# Fitting a helical minibinder to a response regulator

How does a binder cover exposed hydrophobic side chains while also satisfying the polar groups around them? That is the problem posed by this site on a response regulator transcription factor from Spirosoma. Leucine, isoleucine and valine lie among arginine, glutamate, serine and asparagine on its helices and loops, and a polar group that loses its water at an interface generally needs a new partner.

The target sequence, which may be one domain of the protein: MATQILLIEDDVQMRENVAELLTLQGFQVETATNGREGISQALVHSPDLILCDIMMPEVSGYQVLEVVRSNRLISKVPFIFLTAKSDPTDLRRGMELGADDYLTKPFTLQNLLNTIESQLK

The starting minibinder, 86 residues long: QVYYDLLKDKKFAKEALKLLKSNDKDFIKFLEAKFGIDMDKETAEKYIKIAKDILKDIDKNSKDFTEEERLDTLLSLIKFIIKAFQ

Co-folded model of the target and the binder:
């Protein structure tokens, strides 16, 4: 059974590129184009891991994380933020909310895979 | 915190779901009374719409969501809503 990843990213190019890369690595990838859809997909699919952009309109990655951590069905799912920069306030907020890790854009395929694999198992 | 204990209460969740399905004004007043918060209408309706859309997506796409799981999800969404006003 392939590891199921939910990718929540509103940038079309980033979303398509990351999803393709992960699919080629043998992951089953579901995508969401915004935070609301991301929450719906997490609840519907119960993924093994979530990759989520922080800065999204209307429903931010922080709000997605808060819902995920508060719902018993998915509260333990590894959650990795994708972020454009390492603002110390943003990093502290994410860790206080229970994020497992983060990746700073731009990232290499190897950085992405290493971060995912460290959170699985 | 006392309000987080309410967010685990299934009787509260059933009443909240009933109000959410009937009208937003009663739902807002219910949350205001239970959590001691003031929820401006425009912000509240925005977050309620997001929550309703999520619940609708679950109903449409998840055949086997139990009543218990739906109530737990509603509680998560209520937390999402009330945090906008704290």
């Amino acid at each position: 059974m392939a590891t199921q990843i939910l990718l929540i990213e509103d940038d079309v190019q980033m979303r398509e590129n990351v999803a393709e890369l992960l699919t080629l690595q043998g992951f089953q990838v579901e995508t969401a184009t915004n935070g609301r859809e991301g929450i719906s997909q997490a609840l519907v699919h119960s993924p093994d891991l979530i990759l989520c952009d922080i800065m999204m309109p209307e429903v931010s990655g922080y709000q997605v994380l808060e819902v995920v951590r508060s719902n018993r069905l998915i509260s333990k799912v590894p959650f990795i933020f994708l972020t454009a920069k390492s603002d110390p306030t943003d990093l502290r907020r994410g860790m206080e909310l229970g994020a497992d890790d983060y990746l700073t854009k731009p990232f290499t395929l190897q950085n992405l895979l290493n971060t995912i694999e460290s959170q699985l198992k | 915190q006392v309000y987080y204990d309410l967010l685990k209460d299934k009787k509260f969740a059933k009443e909240a779901l009933k109000l959410l399905k009937s009208n937003d004004k009663d739902f807002i007043k219910f949350l205001e009374a239970k959590f001691g918060i003031d929820m401006d209408k425009e912000t509240a309706e925005k977050y309620i719409k997001i929550a309703k859309d999520i619940l609708k997506d679950i109903d449409k796409n998840s055949k086997d969501f139990t009543e218990e799981e739906r109530l737990d999800t509603l509680l998560s969404l209520i937390k999402f809503i009330i945090k906008a006003f704290q």

All structures and binding effects described here are computed, and none has been measured. The binder faces the site with helix 4, helix 5 and the loop between them. Each candidate is made from the baseline, the best design so far, and compared with it. Target residues are always labelled as such; all others are the binder's.

## Helix 5 and the loop leading into it

Q: What happens with Leu77Lys, in helix 5?

A: Predicted affinity is far lower, and the baseline stays. Leu77 only grazes target Val67, yet with lysine the binder cannot be placed reliably. Burying a charge may disturb the interface or the binder's own packing, though there are no new contacts to confirm this.

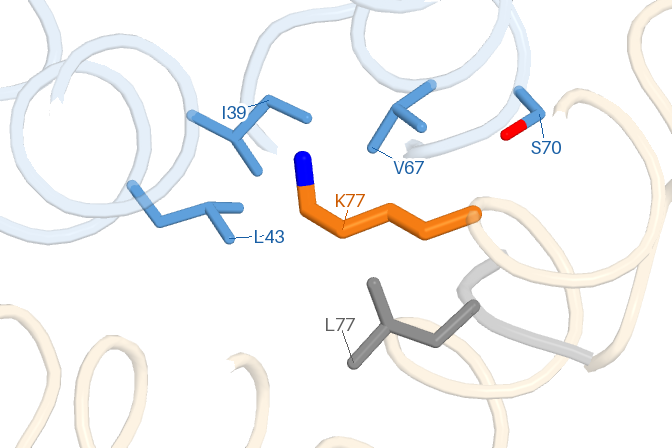
Leu77Lys laid onto the earlier pose near target Ile39, Leu43, Val67 and Ser70, with the old side chain gray, the new one orange and target residues blue. Each close-up shows one of several predicted models, with close polar atoms joined by dashes; the discussion ignores those that don't recur across predictions.

Q: How does Gln1Ser/Phe65Lys/Leu75Arg fare, with edits at the N-terminus, in the loop and in helix 5?

A: The modelled interaction gets stronger, and all three edits enter the baseline. Position 1 has no lasting target contact either way. Phe65 rests against target Leu43 and Leu73, which lysine merely brushes, and Arg75 brings a like charge near target Arg72. Neither change looks helpful, but the unedited Asp72 gains hydrogen bonds to target Asn71 and the backbone of target Arg72. These may explain the gain, although no single edit can take the credit.

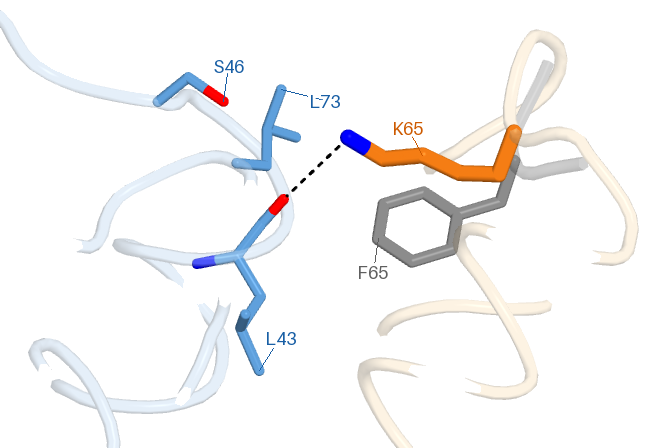
Phe65Lys beside target Leu43, Ser46 and Leu73.

Q: What does an aromatic ring do in helix 5, as Lys79Phe?

A: Predicted affinity is about the same, so Lys79 remains. Lysine skims target Ser70, while phenylalanine lies against both target Ser70 and Glu66. Nearby hydrogen bonds rearrange, and Thr73 loses its bond to target Asn71. Added contact need not bring a net benefit.

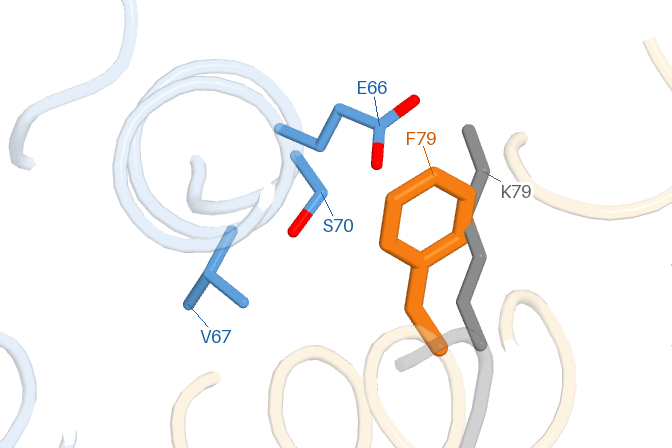
Lys79Phe with target Glu66, Val67 and Ser70.

Q: What follows from Asp72Asn, which keeps the shape of a helix 5 side chain and removes its charge?

A: The modelled interaction gets much weaker, and the edit is dropped. Asparagine still hydrogen-bonds to target Asn71, but aspartate's salt bridge, backbone hydrogen bond and packing with target Arg72 all disappear. Thr73 also loses its bond, as it does without net cost in the previous candidate. The carboxylate's hold on the arginine is therefore the likelier cause.

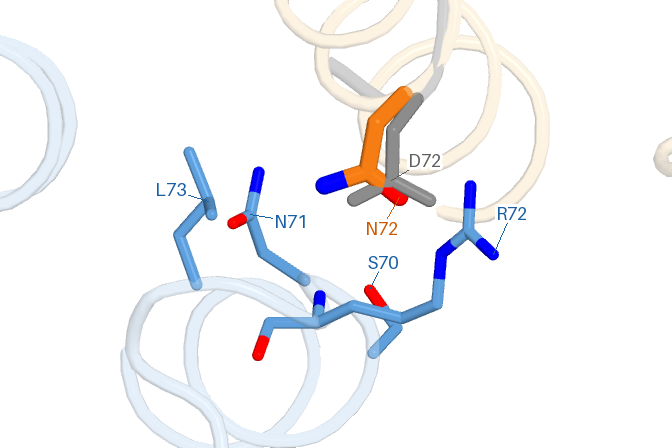
Asp72Asn facing target Ser70, Asn71, Arg72 and Leu73.

## Helices 4 and 5 side by side

Q: What comes of Asp57Ile/Arg75Glu/Lys79Met, spanning both helices?

A: This candidate has far lower predicted affinity and is set aside. Glu75 replaces a like-charge approach to target Arg72 with a salt bridge, and Met79 settles against target Ser70. However, Ile57 cannot keep aspartate's salt bridge to target Arg36 or its hydrogen bond to target Ser40, and Asp72 loses its hydrogen bonds too. Those losses plausibly outweigh the new charge pair.

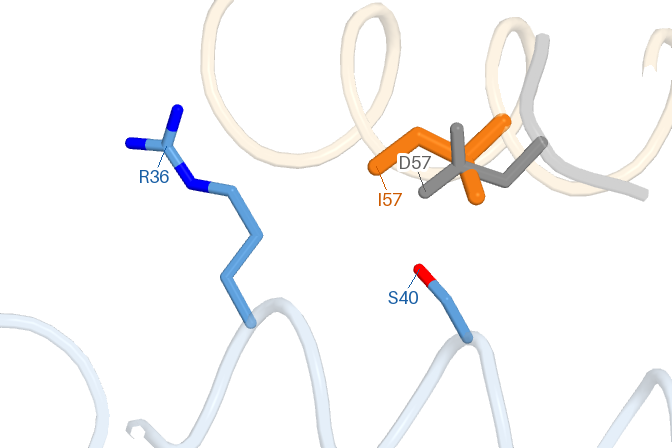
Asp57Ile next to target Arg36 and Ser40.

Q: And Ser62Ala/Ser76Thr/Phe80Leu, in the loop and helix 5?

A: The modelled interaction becomes far weaker, leaving the baseline as it is. Ala62 gives up a faint contact with target Val44. Thr76 trades serine's hydrogen bonds to target Ser70 for contacts with target Val67 and Asn71. Leu80 reaches only target Val67, whereas the phenyl ring also covers target Val59 and Gln63. Either helix edit could be costly.

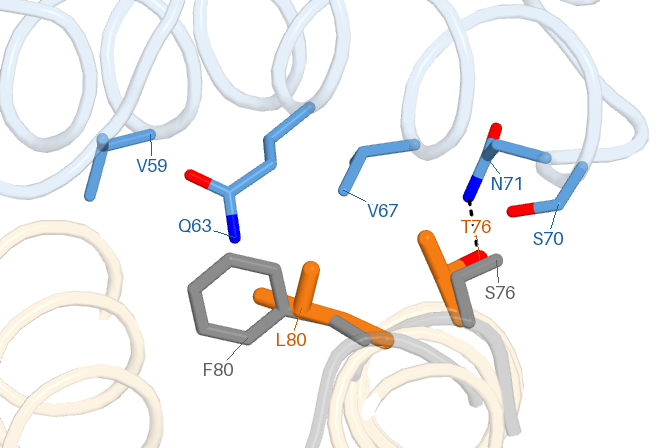
Ser76Thr/Phe80Leu among target Val59, Gln63, Val67, Ser70 and Asn71.

Q: What is the effect of swapping isomers in helix 4, with Ile50Leu?

A: Predicted affinity is lower, so Ile50 stays. Both side chains lie against target Arg36 and Val59, and the contacts do not explain the difference.

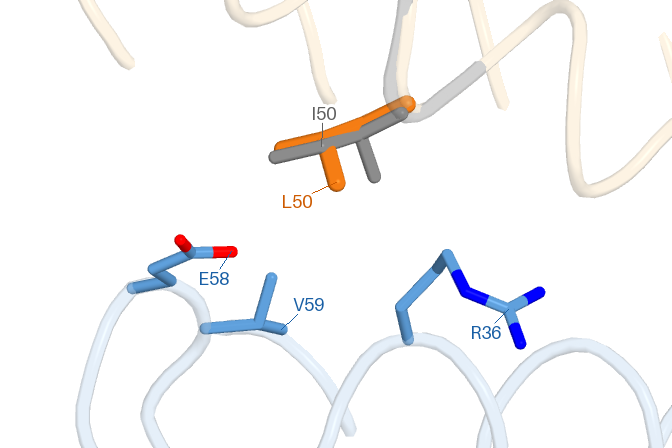
Ile50Leu with target Arg36, Glu58 and Val59.

Q: What happens when Thr73Val replaces a hydroxyl in helix 5 with a methyl group?

A: Predicted affinity is higher, and Val73 joins the baseline. Threonine's hydrogen bond to target Asn71 gives way to packing against target Leu43. The two side chains are nearly the same size, which suggests that this spot benefits more from nonpolar contact than from a hydrogen bond that water could also supply.

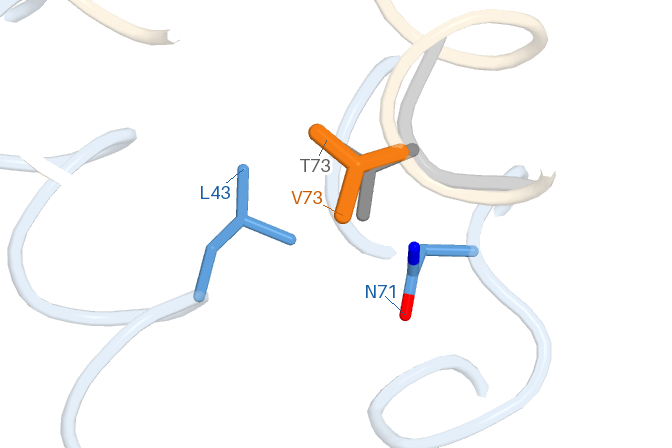
Thr73Val with target Leu43 and Asn71.

## The rim and outer surface

Q: How does Tyr3Glu/Lys34Gln/Ser62Ala do, with edits in helix 1, helix 3 and the loop?

A: The modelled interaction is essentially unchanged, and none of the edits is kept. Positions 3 and 34 make no persistent target contact before or after. Ala62 here sits more closely against target Val44 than serine does, to no evident advantage.

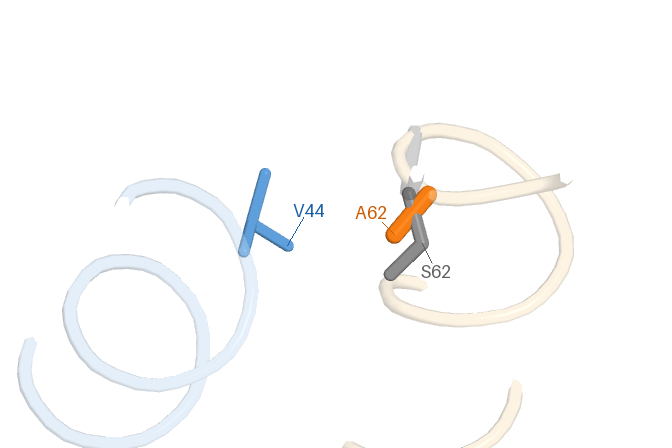
Ser62Ala beside target Val44.

Q: What about Lys46Gln/Asp53Gly in helix 4, together with Lys79Arg in helix 5?

A: The modelled interaction gets weaker, and the baseline holds. Gln46 loses a glancing contact with target Glu58, while positions 53 and 79 still only brush target Arg36 and Ser70, respectively. These contacts explain little. Glycine's flexibility may destabilize helix 4, but its effect is not isolated.

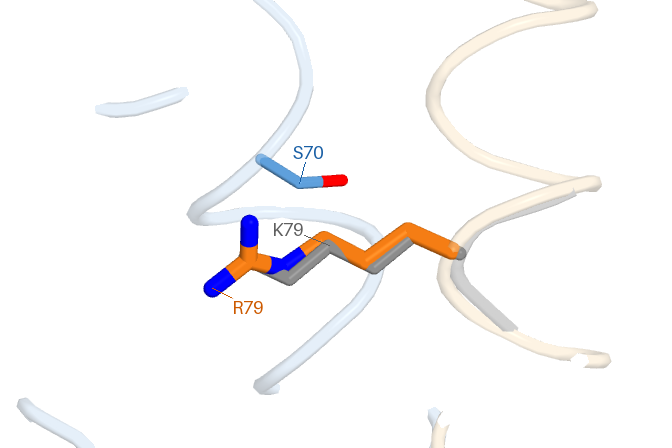
Lys79Arg near target Ser70.

## The face against the target's helices

Q: Where does Tyr47Asn/Asp57Glu/Lys83Tyr, across helices 4 and 5, take the design?

A: Predicted affinity is much lower, and the candidate is discarded. Asn47 loses tyrosine's hydrogen bond to target Gln63, while Tyr83 makes fuller contact with target Glu66 than lysine does. Glu57 keeps the negative charge, yet loses the salt bridge to target Arg36 and the hydrogen bond to target Ser40. Its extra methylene may misplace the carboxylate, though the other edits could share the cost.

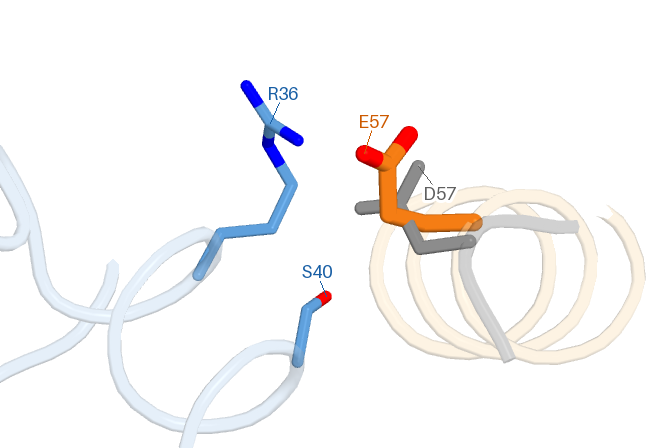
Asp57Glu with target Arg36 and Ser40.

Q: What does Phe80Val do in helix 5?

A: It weakens the modelled interaction, so Phe80 is retained. Valine keeps contact with target Gln63 and Val67 and adds target Glu66, but no longer reaches target Val59. Leucine misses that residue too, suggesting that the ring's reach is useful. New contacts from Ser76 to target Ser70 and Asn71 do not make up the difference.

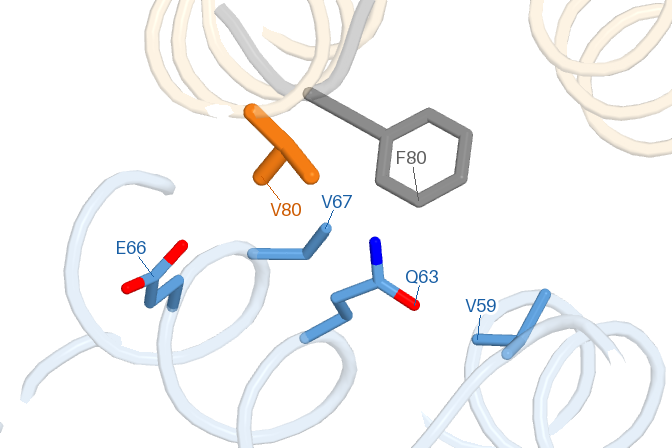
Phe80Val among target Val59, Gln63, Glu66 and Val67.

Q: What results from Ile58Met/Glu69Val/Val73Tyr, on either side of the loop?

A: Predicted affinity falls far below the baseline, which is kept. Ile58 and Val73 both rest on target Leu43, and Glu69 on target Leu73, but the candidate has no dependable bound arrangement to compare. Crowding of target Leu43 by methionine and tyrosine is one possible explanation.

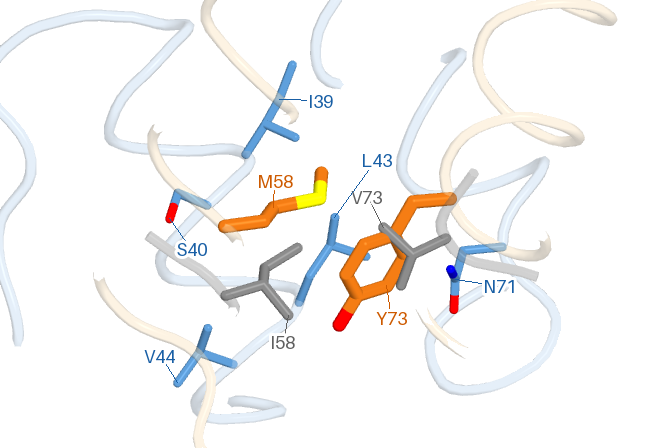
Ile58Met/Val73Tyr with target Ile39, Ser40, Leu43, Val44 and Asn71.

Q: How does helix 4 respond to Ile54Leu?

A: The modelled interaction is much weaker, and Ile54 stays. Leucine still meets target Arg36 and Ile39 and adds target Ser40. Elsewhere, packing is lost between Asp57 and target Ser40, Val73 and target Leu43, and Phe80 and target Val59. Moving a single branch appears to change how both helices sit on the site.

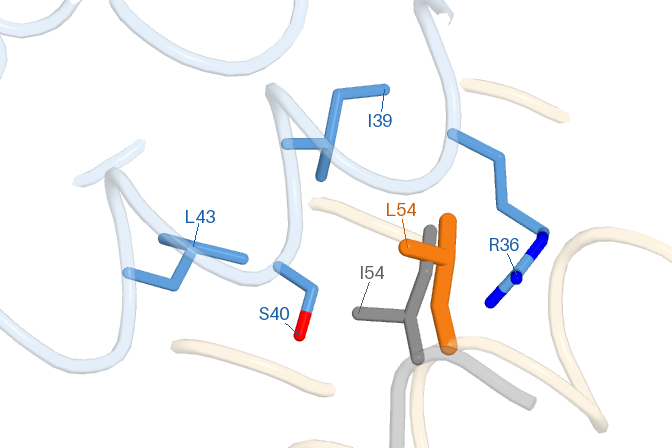
Ile54Leu beside target Arg36, Ile39, Ser40 and Leu43.

Q: One turn along helix 4, what does Ile58Val do?

A: The modelled interaction gets stronger, and Val58 is carried forward. Both residues press against target Leu43, so the contacts alone give no reason. Valine keeps the beta branch with one carbon fewer and may fit more easily at a surface shared with Val73.

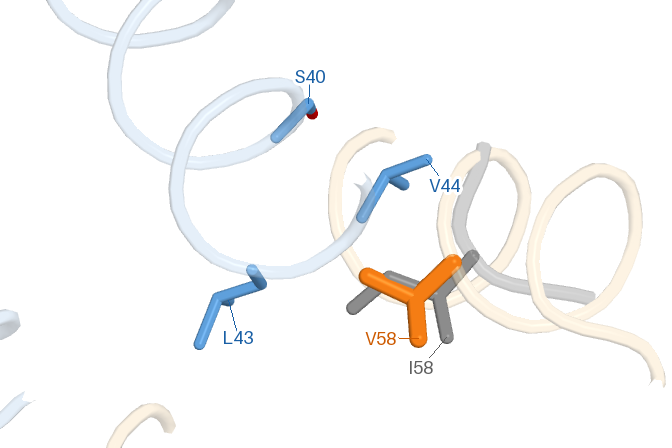
Ile58Val with target Ser40, Leu43 and Val44.

## The loop end of helix 4 and its neighbours

Q: What follows from Val58Leu/Asn61Trp in helix 4, combined with Lys79His in helix 5?

A: Predicted affinity is lower, and the edits are left behind. Leu58 loses valine's packing on target Leu43 and only grazes target Val44. Trp61 lies against target Val44 as asparagine does, and His79 makes closer contact with target Ser70. The loss at position 58 is a reasonable suspect, but it is not tested alone.

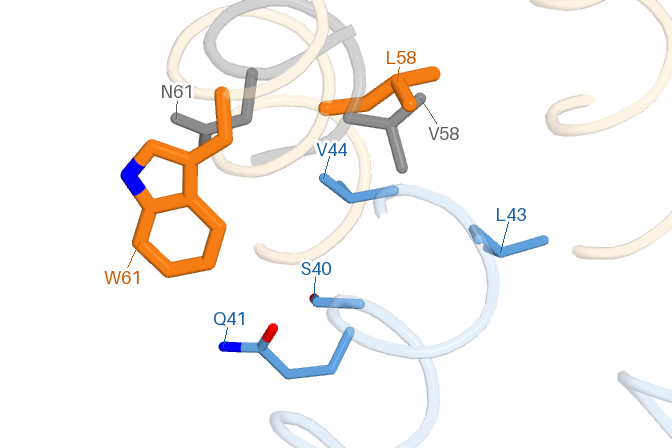
Val58Leu/Asn61Trp near target Ser40, Gln41, Leu43 and Val44.

Q: How does Asp53Tyr/Asn61Trp/Val73Met compare, with larger side chains on both helices?

A: Its modelled interaction is far weaker, so the baseline stands. Tyr53 leans on target Arg36, which aspartate only brushes, while Trp61 and Met73 keep the contacts with target Val44 and Leu43, respectively. Meanwhile Asp57 loses its salt bridge to target Arg36, and Lys65 loses a hydrogen bond to the backbone of target Leu43. The added bulk may displace these polar pairings.

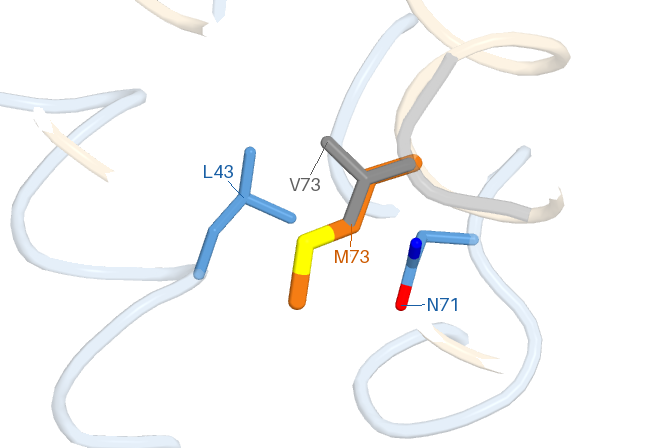
Val73Met with target Leu43 and Asn71.

Q: What does lengthening an acid in helix 4 do, as in Asp53Glu?

A: Predicted affinity hardly moves, and Asp53 remains. Glutamate turns a faint contact with target Arg36 into packing and a salt bridge. That arginine already pairs with Asp57, so a further acid may add too little to repay the cost of ordering it and shedding its water.

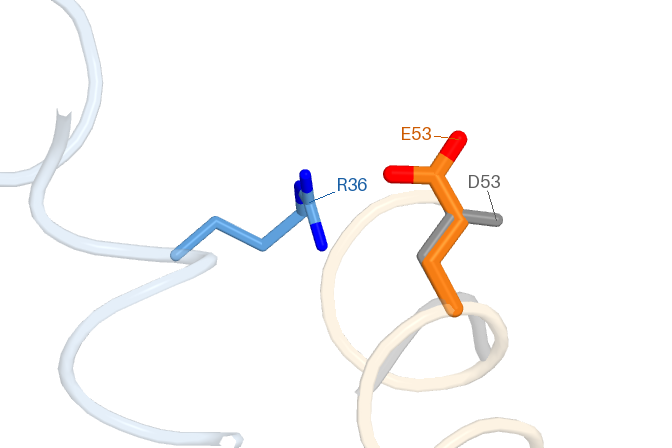
Asp53Glu beside target Arg36.

Q: What happens with Asp57Pro/Ser62Val/Glu69Asp, running from helix 4 through the loop into helix 5?

A: Predicted affinity is far lower, and the edits are not adopted. In the baseline, Asp57 bonds to target Arg36 and Ser40, Ser62 skims target Leu43 and Val44, and Glu69 rests on target Leu73. The candidate's placement is too uncertain to read new contacts. Proline removes the carboxylate and tends to break helices, making it a plausible but unproven cause.

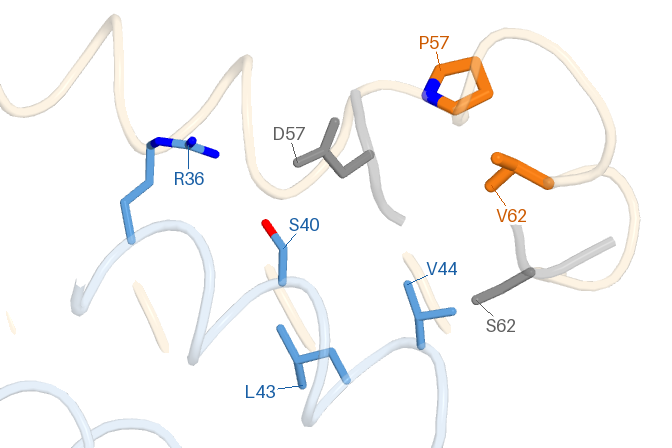
Asp57Pro/Ser62Val laid onto the earlier pose, with target Arg36, Ser40, Leu43 and Val44.

## The interface as a whole

The best design carries Gln1Ser/Ile58Val/Phe65Lys/Thr73Val/Leu75Arg, and its predicted affinity is far higher than that of the starting design. Its interface is modelled with confidence.

Its sequence: SVYYDLLKDKKFAKEALKLLKSNDKDFIKFLEAKFGIDMDKETAEKYIKIAKDILKDVDKNSKDKTEEERLDVLRSLIKFIIKAFQ

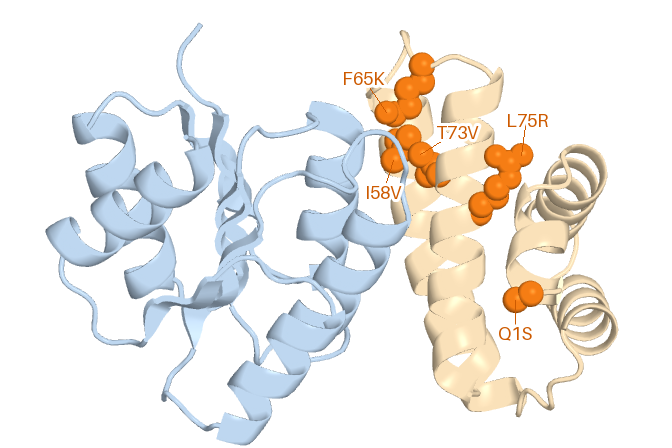
The final complex, with the target pale blue, the binder pale orange and side chains that differ from the start as orange spheres.

What, then, does this target want from a binder? The predictions favor closely fitted hydrophobic side chains: isoleucine at 50 and 54 against target Arg36, Val59 and Ile39, compact valines at 58 and 73 against target Leu43, and a phenyl ring at 80 spanning target Val59, Gln63 and Val67.

Around these, they favor precisely placed aspartates. Asp72 engages target Asn71 and Arg72, and its neutral counterpart does much worse. Asp57 engages target Arg36 and Ser40, although the evidence for keeping it comes only from combined edits.

The predictions disfavor lysine in place of Leu77, leucine at 50 or 54, a smaller side chain at 80 and, less certainly, added bulk around target Leu43 or glycine and proline within helix 4. Extra contacts from positions 53, 62 and 79 bring no clear predicted gain, so the shape of the central side chains and the placement of the aspartates deserve attention first.